# Minibinder against the dinitrogenase iron-molybdenum cofactor biosynthesis domain-containing protein (bacterial)

Target sequence: MNSKNRSPHIKHASWGRLEIDGKAEPYKDAKLFPGGSRDWNWRETGTSHNPGIQISDVQELLDHGATIVVLSRGMAECLQVPRETLDFLKKRQITAHVLPTKEAVALYNKLSETEPVGGLFHTTC

Starting binder sequence: SLKERLEELLEEIKEFFERNGKDPEAVREFRRKYRKIHEEMEEEVPFLSEEEQEEVFELMKQIFRLVFVDN

Here is the predicted structure of the unmutated complex.
């Protein structure tokens, strides 16, 4: 695994806050992928808690080379993941893990050691 | 408290739906009440212990499912 394209490590996660190693400013909602991270702005794709994470939300993770994605459902599991989004990933042979945020952070960090993992992190409900 | 308010709302919703079914107007009213508490959570949750946060998150999950998902 080339360290230059490694998925970034999550330093800390708490309500409304996701801190990334090497980044001075935390995120509230974040996209993480091999080689980088950025704010996850739900207005870009029209995402809401229900029906949930859109195909367009996950596409950027794949564009950066993720072959495994971790999709957080929020701290209170209010963020849904539509069947269409999961089917889209399955057809492209991308492994998807759907978890509450704290568990998603833990799994993502474990996978980031050895895999080109992407993640969507919602740190409130 | 936030926990008590969520417990009261959850019980109110369960009792109403049990007696009356998922009346669309009632669902809209419960959604409004839920959204108001959600706004308050952003200010209150950081001051709760981890244990208290988990209790609140579970209540929020149950209410959300009743008024946004299971309809």
């Amino acid at each position: 695994m080339n360290s230059k394209n490694r998925s970034p490590h999550i330093k800390h996660a708490s309500w409304g806050r996701l801190e990334i190693d090497g980044k001075a400013e935390p995120y509230k909602d974040a996209k993480l992928f091999p080689g980088g991270s950025r704010d996850w702005n739900w207005r870009e794709t029209g995402t809401s808690h229900n029906p949930g994470i859109q195909i367009s939300d996950v596409q950027e993770l794949l564009d950066h080379g993720a072959t495994i994605v971790v999709l957080s459902r929020g701290m209170a599991e209010c963020l849904q993941v539509p069947r269409e989004t999961l089917d889209f990933l399955k057809k492209r042979q991308i492994t998807a893990h759907v978890l509450p945020t704290k568990e998603a952070v833990a799994l993502y960090n474990k996978l980031s050691e050895t895999e080109p993992v992407g993640g969507l992190f919602h740190t409130t409900c | 408290s936030l926990k008590e308010r969520l417990e009261e709302l959850l019980e109110e919703i369960k009792e109403f739906f049990e007696r009356n079914g998922k009346d669309p107007e009632a669902v809209r009213e419960f959604r409004r009440k839920y959204r108001k508490i959600h706004e308050e959570m952003e200010e209150e949750v950081p001051f709760l212990s981890e244990e208290e946060q988990e209790e609140v998150f579970e209540l929020m999950k149950q209410i959300f499912r009743l008024v946004f998902v299971d309809n």

Everything below is computed, not measured: a model generated the structures of the interfaces, and scoring those interfaces gave the predicted effect of each mutation on binding.

## p.Tyr34Phe

Tyr34 sat in the binder's second helix, where it made only slight contact with the target's Cys78. The mutation removed the hydroxyl group and kept the aromatic ring.

This mutant came out ahead in the prediction and became the best design so far. Phe34 had no lasting contact with the target in the model, so the contacts do not explain the gain. One possibility is that losing a polar group suited a position that was barely engaged anyway.

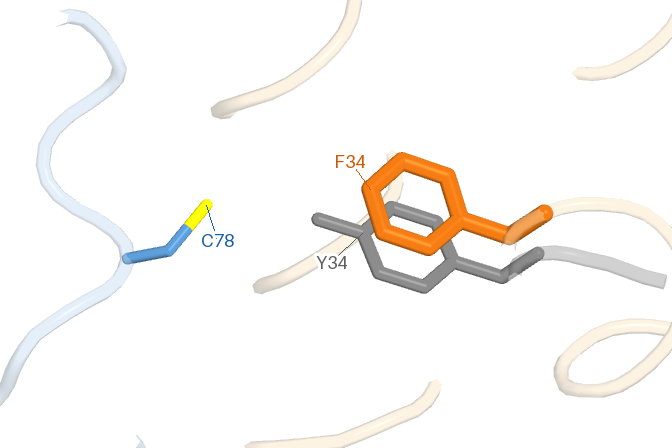
Close-up of p.Tyr34Phe near the target's Cys78, with the old side chain in gray, the new one in orange and the target in blue. The close-ups each come from a single predicted structure, whose polar contacts are dashed; some don't hold up in repeat predictions, and the text doesn't count them.

## p.Glu54Trp and p.Phe57Met

Both positions were in the binder's third helix. Glu54 lightly touched the target's Lys102, while Phe57 lay against Trp15, Met75 and Ala76 of the target. The mutant replaced an acid with a large aromatic, and an aromatic with a flexible thioether chain.

In the prediction it came out behind, and the best design so far was kept. Met57 still reached the same three target residues, but Trp54 held no steady contact. Elsewhere, the binder's Glu42 gained a salt bridge with the target's Lys28 and a contact with Thr124, and Phe68 exchanged its backbone hydrogen bond to Asn50 for side-chain contact. Losing an acid near Lys102 and an aromatic ring near Trp15 may both have counted, but the pair cannot be separated.

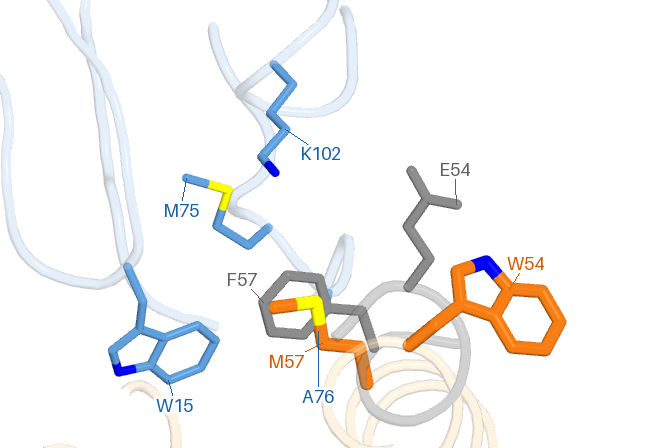
Close-up of p.Glu54Trp and p.Phe57Met, with the target's Trp15, Met75, Ala76 and Lys102.

## p.Lys36Arg

Lys36, in the second helix, had no steady contact with the target. Arginine kept the positive charge on a bulkier head group.

The prediction put the mutant level with the best design so far, which was not replaced. Arg36 found no target contact either. A like-for-like charge at a position away from the interface would be expected to matter little.

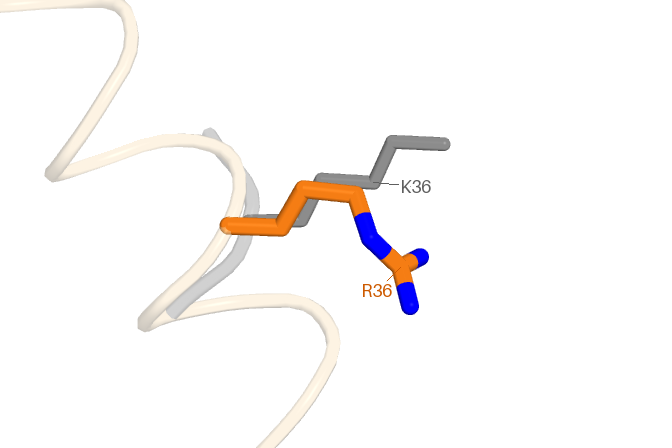
Close-up of p.Lys36Arg, with no target residue close enough to be drawn.

## p.Glu50Arg and p.Phe64Arg

Glu50, at the start of the third helix, brushed against the target's Lys102. Further along that helix, Phe64 was in contact with His49 and Cys78 of the target. Both became arginine.

The mutant came out far behind in the prediction and was dropped. The model could not settle on a trustworthy placement for it, so no new contacts can be read. Putting a charge where an aromatic ring had been is a likely problem, as is a positive charge near Lys102, but this mutant alone does not divide the blame.

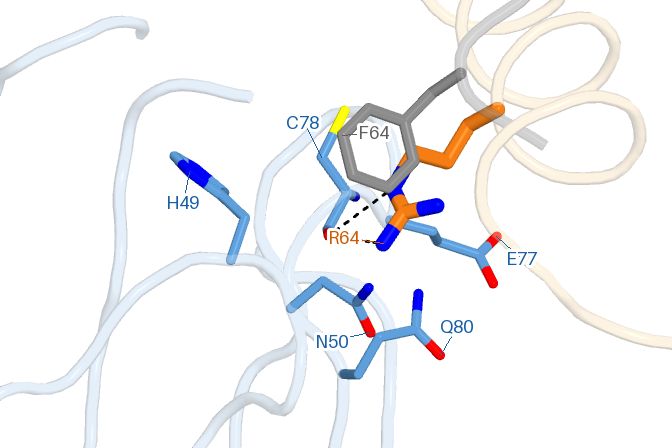
Close-up of p.Phe64Arg, with the target's His49, Asn50, Glu77, Cys78 and Gln80.

## p.Glu50Thr

Here Glu50 changed alone, from an acid with a light touch on the target's Lys102 to a small, neutral, polar residue.

Neither ahead nor behind, the mutant matched the best design so far in the prediction, and that design stayed in place. Thr50 made no steady contact. The acid's slight contact with Lys102 therefore seems to have contributed little.

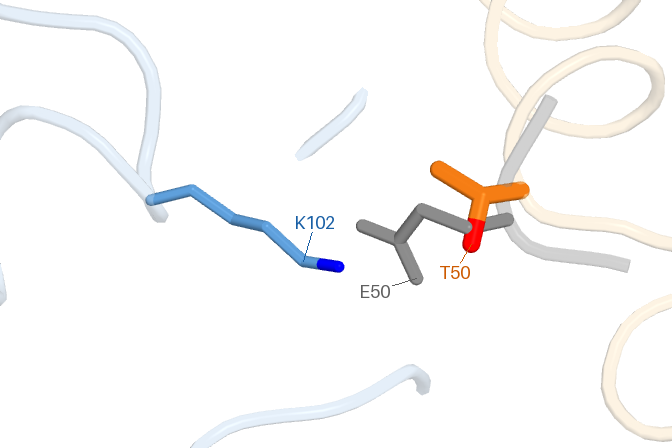
Close-up of p.Glu50Thr near the target's Lys102.

## p.Glu50Val and p.Phe64Ile

Position 50 changed again, this time to a small hydrophobic residue. Alongside it, Phe64, with its contacts to the target's His49 and Cys78, became isoleucine, which is greasy but has no ring.

Far behind in the prediction, this mutant was not carried forward. Its modelled placement was too uncertain to give contacts. Since Glu50 had just been replaced by threonine at no predicted cost, the loss of the ring at 64 is the likelier cause, though valine at 50 was not tested alone.

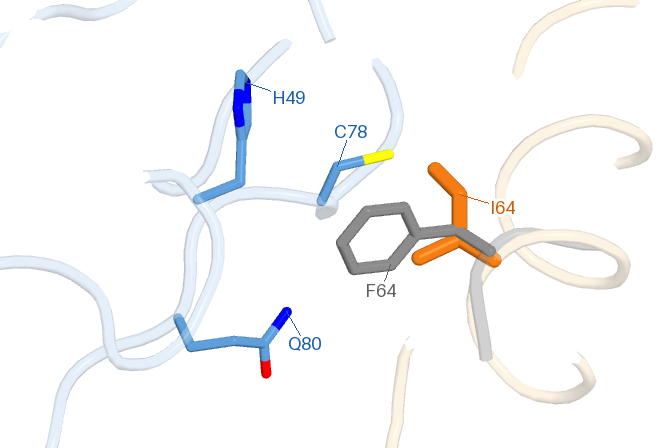
Close-up of p.Phe64Ile, with the variant laid onto the earlier design's pose and the target's His49, Cys78 and Gln80 drawn.

## p.Met41Ile and p.Phe57Leu

Met41, in the second helix, lay against the target's Trp15. Phe57 touched the same tryptophan along with Met75 and Ala76. Both mutations kept the side chains hydrophobic but changed their shape.

The mutant came out behind in the prediction, leaving the best design so far unchanged. Ile41 and Leu57 kept all of the original contacts, and Glu42 again gained a salt bridge with Lys28 and a contact with Thr124. The contact list therefore does not explain the drop. The lost ring at 57 may be part of it, as this was the second mutant without one to fall behind, each time with another mutation present.

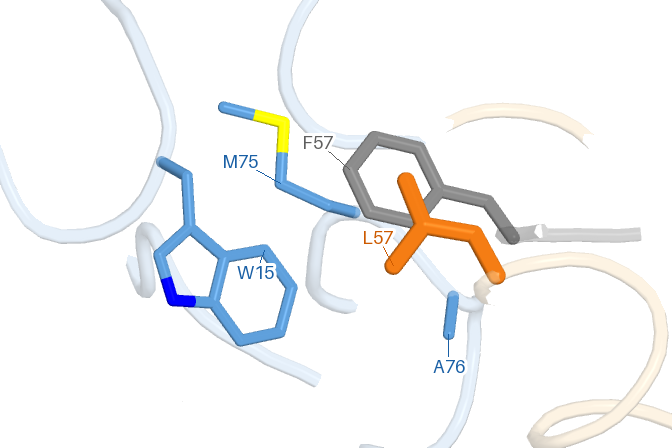
Close-up of p.Phe57Leu, with the target's Trp15, Met75 and Ala76.

## p.Lys61Ile

Lys61, in the third helix, lay against the target's Glu77 and formed a salt bridge with it. Isoleucine kept some bulk but carried no charge.

In the prediction the mutant ended up far behind, and the best design so far stood. The model gave no reliable placement. The likely reason is simple: an uncharged side chain cannot pair with the acid of Glu77.

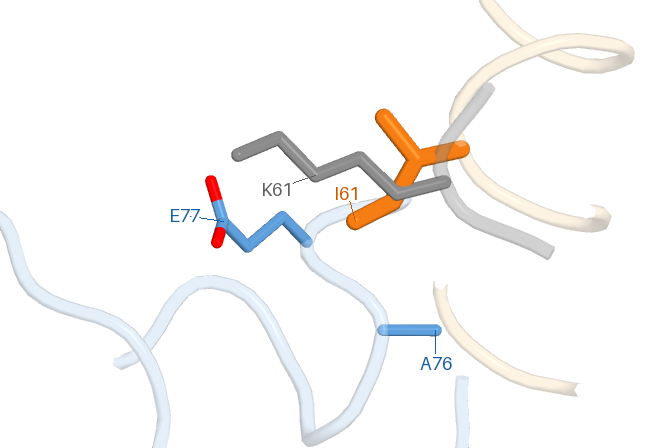
Close-up of p.Lys61Ile, with the target's Ala76 and Glu77.

## p.Met41Gln and p.Glu42Phe

These neighbors sat in the second helix. Met41 was in contact with the target's Trp15, and Glu42 lightly touched Trp15 and Lys28. One became polar and the other aromatic.

The prediction showed no real difference, so the best design so far remained. Gln41 lost its contact, while Phe42 lay against Trp15 and Thr124 and its backbone hydrogen-bonded to Trp15. The binder's Met60 also moved from Cys125 to Trp15. Contacts gained at 42 may have offset the one lost at 41.

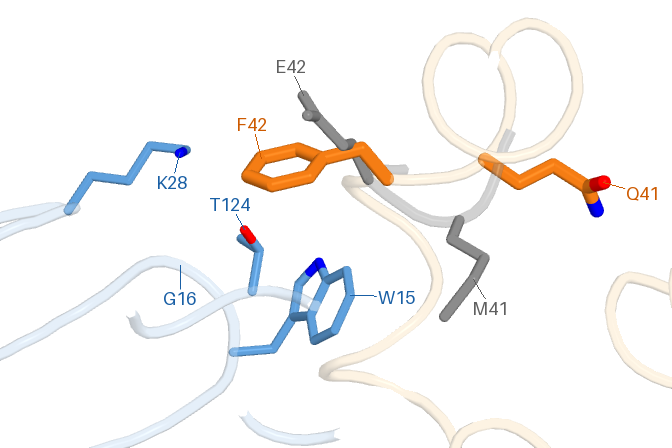
Close-up of p.Met41Gln and p.Glu42Phe, with the target's Trp15, Gly16, Lys28 and Thr124.

## p.Glu40Ala and p.Glu42Thr

Glu40, also in the second helix, had no steady contact with the target. Glu42 still had its light touch on Trp15 and Lys28. The mutant replaced both acids with small, neutral residues.

It came out ahead in the prediction, so both mutations were carried forward in the new best design so far. Ala40 touched nothing on the target and Thr42 only grazed Trp15, but the binder's His38 and Met60 now both lay against that tryptophan. Fuller cover of Trp15 may have helped. The gain belongs to the pair, as neither mutation was tried alone.

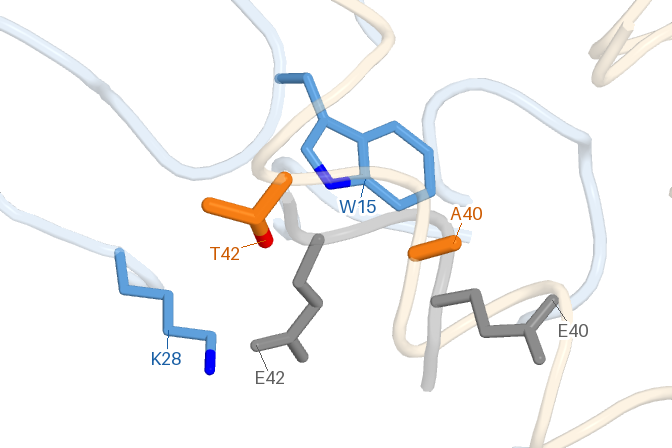
Close-up of p.Glu40Ala and p.Glu42Thr, with the target's Trp15 and Lys28.

## p.Phe68Arg

Phe68, at the end of the third helix, made a hydrogen bond to the target's Asn50 through its backbone. The mutation exchanged a hydrophobic ring for a long, charged chain.

The prediction placed this mutant far behind, and it was not kept. Arg68 had no steady contact, and the hydrogen bond to Asn50 was gone. Because this was a single mutation, the drop can be assigned to position 68, where a charged side chain appears to be poorly tolerated.

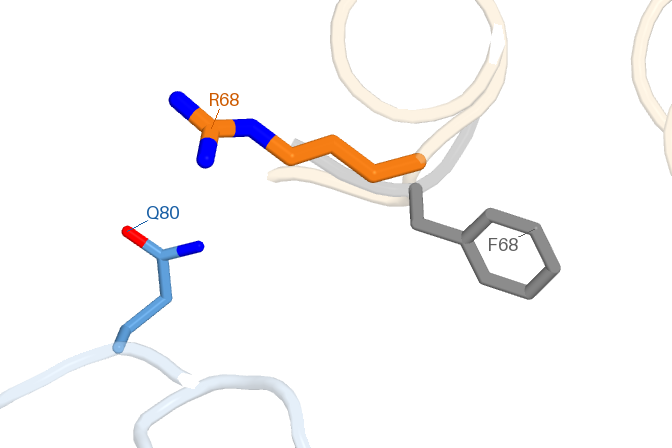
Close-up of p.Phe68Arg near the target's Gln80.

## p.Phe64Leu

Phe64, still in contact with the target's His49 and Cys78, was changed on its own to leucine, which is hydrophobic but smaller and not aromatic.

Far behind in the prediction, the mutant left the best design so far in place. The model again had no dependable placement. With nothing else altered, the result points to the ring itself: hydrophobic character alone was apparently not enough here.

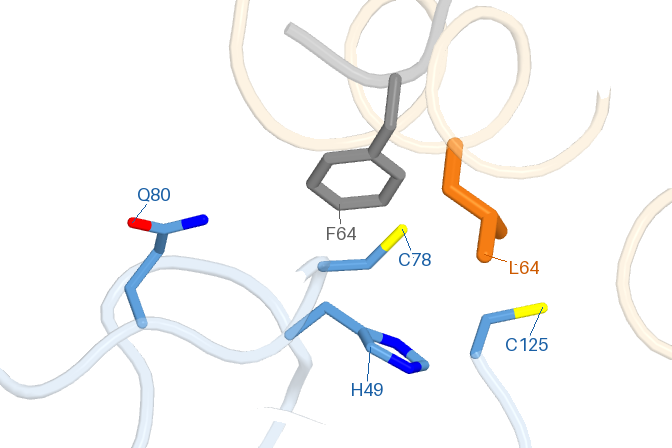
Close-up of p.Phe64Leu, with the target's His49, Cys78, Gln80 and Cys125.

## p.Val69Leu

Val69, in the loop after the third helix, only grazed the target's Asn50 and Gln80. Leucine is also hydrophobic but slightly larger.

This mutant came out ahead in the prediction and became the best design so far. Leu69 made firm contact with both Asn50 and Gln80, as might be expected of a side chain with more reach.

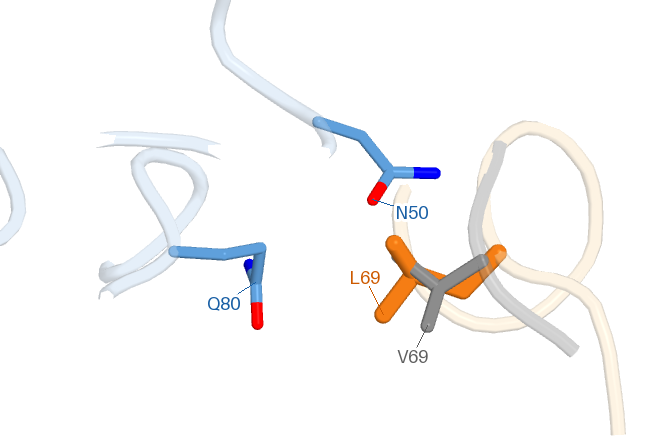
Close-up of p.Val69Leu, with the target's Asn50 and Gln80.

## p.Lys61Tyr and p.Leu69Thr

Lys61 held its salt bridge with the target's Glu77, and Leu69 its contacts with Asn50 and Gln80. The mutant put a neutral aromatic at the first position and a small polar residue at the second.

It came out far behind in the prediction and was set aside. Tyr61 still touched Glu77 but without the salt bridge, and Thr69 kept only a faint contact with Asn50. Both losses fit the result, and their shares cannot be told apart.

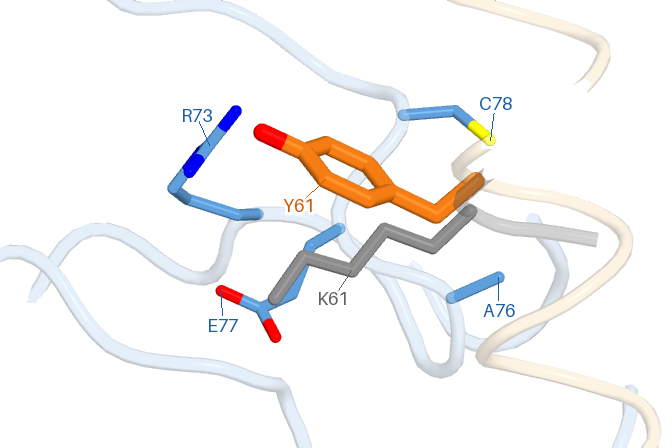
Close-up of p.Lys61Tyr, with the target's Arg73, Ala76, Glu77 and Cys78.

## p.Phe64Trp and p.Leu69Arg

Phe64 touched the target's His49 and Cys78, and Leu69 touched Asn50 and Gln80. Tryptophan kept an aromatic at 64 but enlarged it, while arginine brought a charge to 69.

Once more the mutant was far behind in the prediction, and the best design so far held. Trp64 contacted Cys78 and Gln80 but no longer His49, Arg69 had no steady contact, and Phe68 lost its backbone hydrogen bond to Asn50. Excess size at 64 and charge at 69 are both plausible causes.

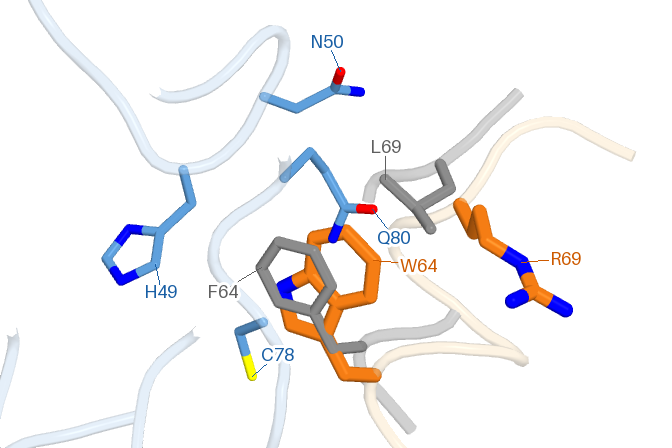
Close-up of p.Phe64Trp and p.Leu69Arg, with the target's His49, Asn50, Cys78 and Gln80.

## p.Glu25Lys

Glu25, in the second helix, had no steady contact with the target. The mutation reversed its charge.

The mutant was level with the best design so far in the prediction and did not replace it. Lys25 made no target contact either, which fits a position away from the interface.

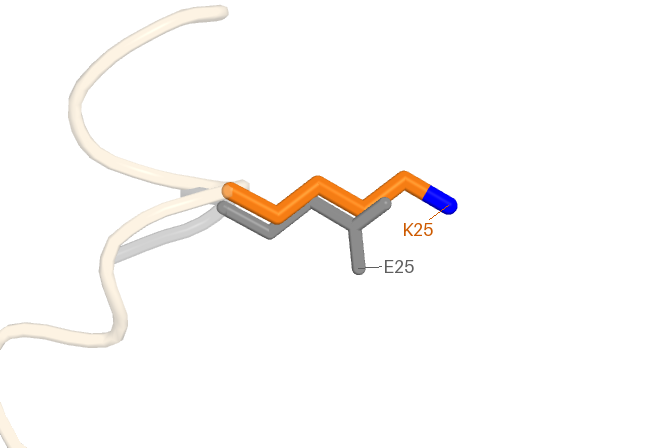
Close-up of p.Glu25Lys, with no target residue close enough to be drawn.

## Best design

The best design overall was the p.Val69Leu mutant, which also carried p.Tyr34Phe, p.Glu40Ala and p.Glu42Thr. It came out far ahead of the starting design in the prediction, with a confidently modelled interface.

Final binder sequence: SLKERLEELLEEIKEFFERNGKDPEAVREFRRKFRKIHEAMTEEVPFLSEEEQEEVFELMKQIFRLVFLDN

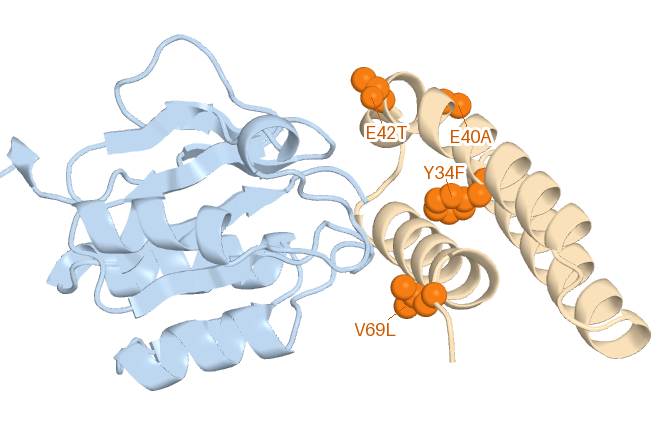
The whole final complex, with the target in pale blue, the binder in pale orange and the side chains that differ from the start as orange spheres.

## What this target wants from a binder

The predictions favor a hydrophobic surface around the target's Trp15, supplied in the final design by His38, Met41, Val45, Phe57 and Met60. Phenylalanine is the safest choice at 57, since methionine and leucine both fell behind, though always alongside another mutation. Position 41 looks more forgiving.

Phe64 is the clearest requirement. Leucine alone was far behind, and arginine, isoleucine and tryptophan did no better in paired mutants. Position 61 needs a positive charge to pair with the target's Glu77: isoleucine alone failed badly in the prediction, and tyrosine did so in a pair. Arginine there was not tested.

Near the target's Asn50 and Gln80, the predictions favor leucine at 69 over valine, and they disfavor arginine at 68. Threonine and arginine at 69 appeared only in mutants that also changed a key residue, so the case against them is weaker.

Positions 25, 36 and 50 tolerated the single swaps tried there, so they offer little to gain by comparison. What to avoid is trading away the ring at 64 or the charge at 61.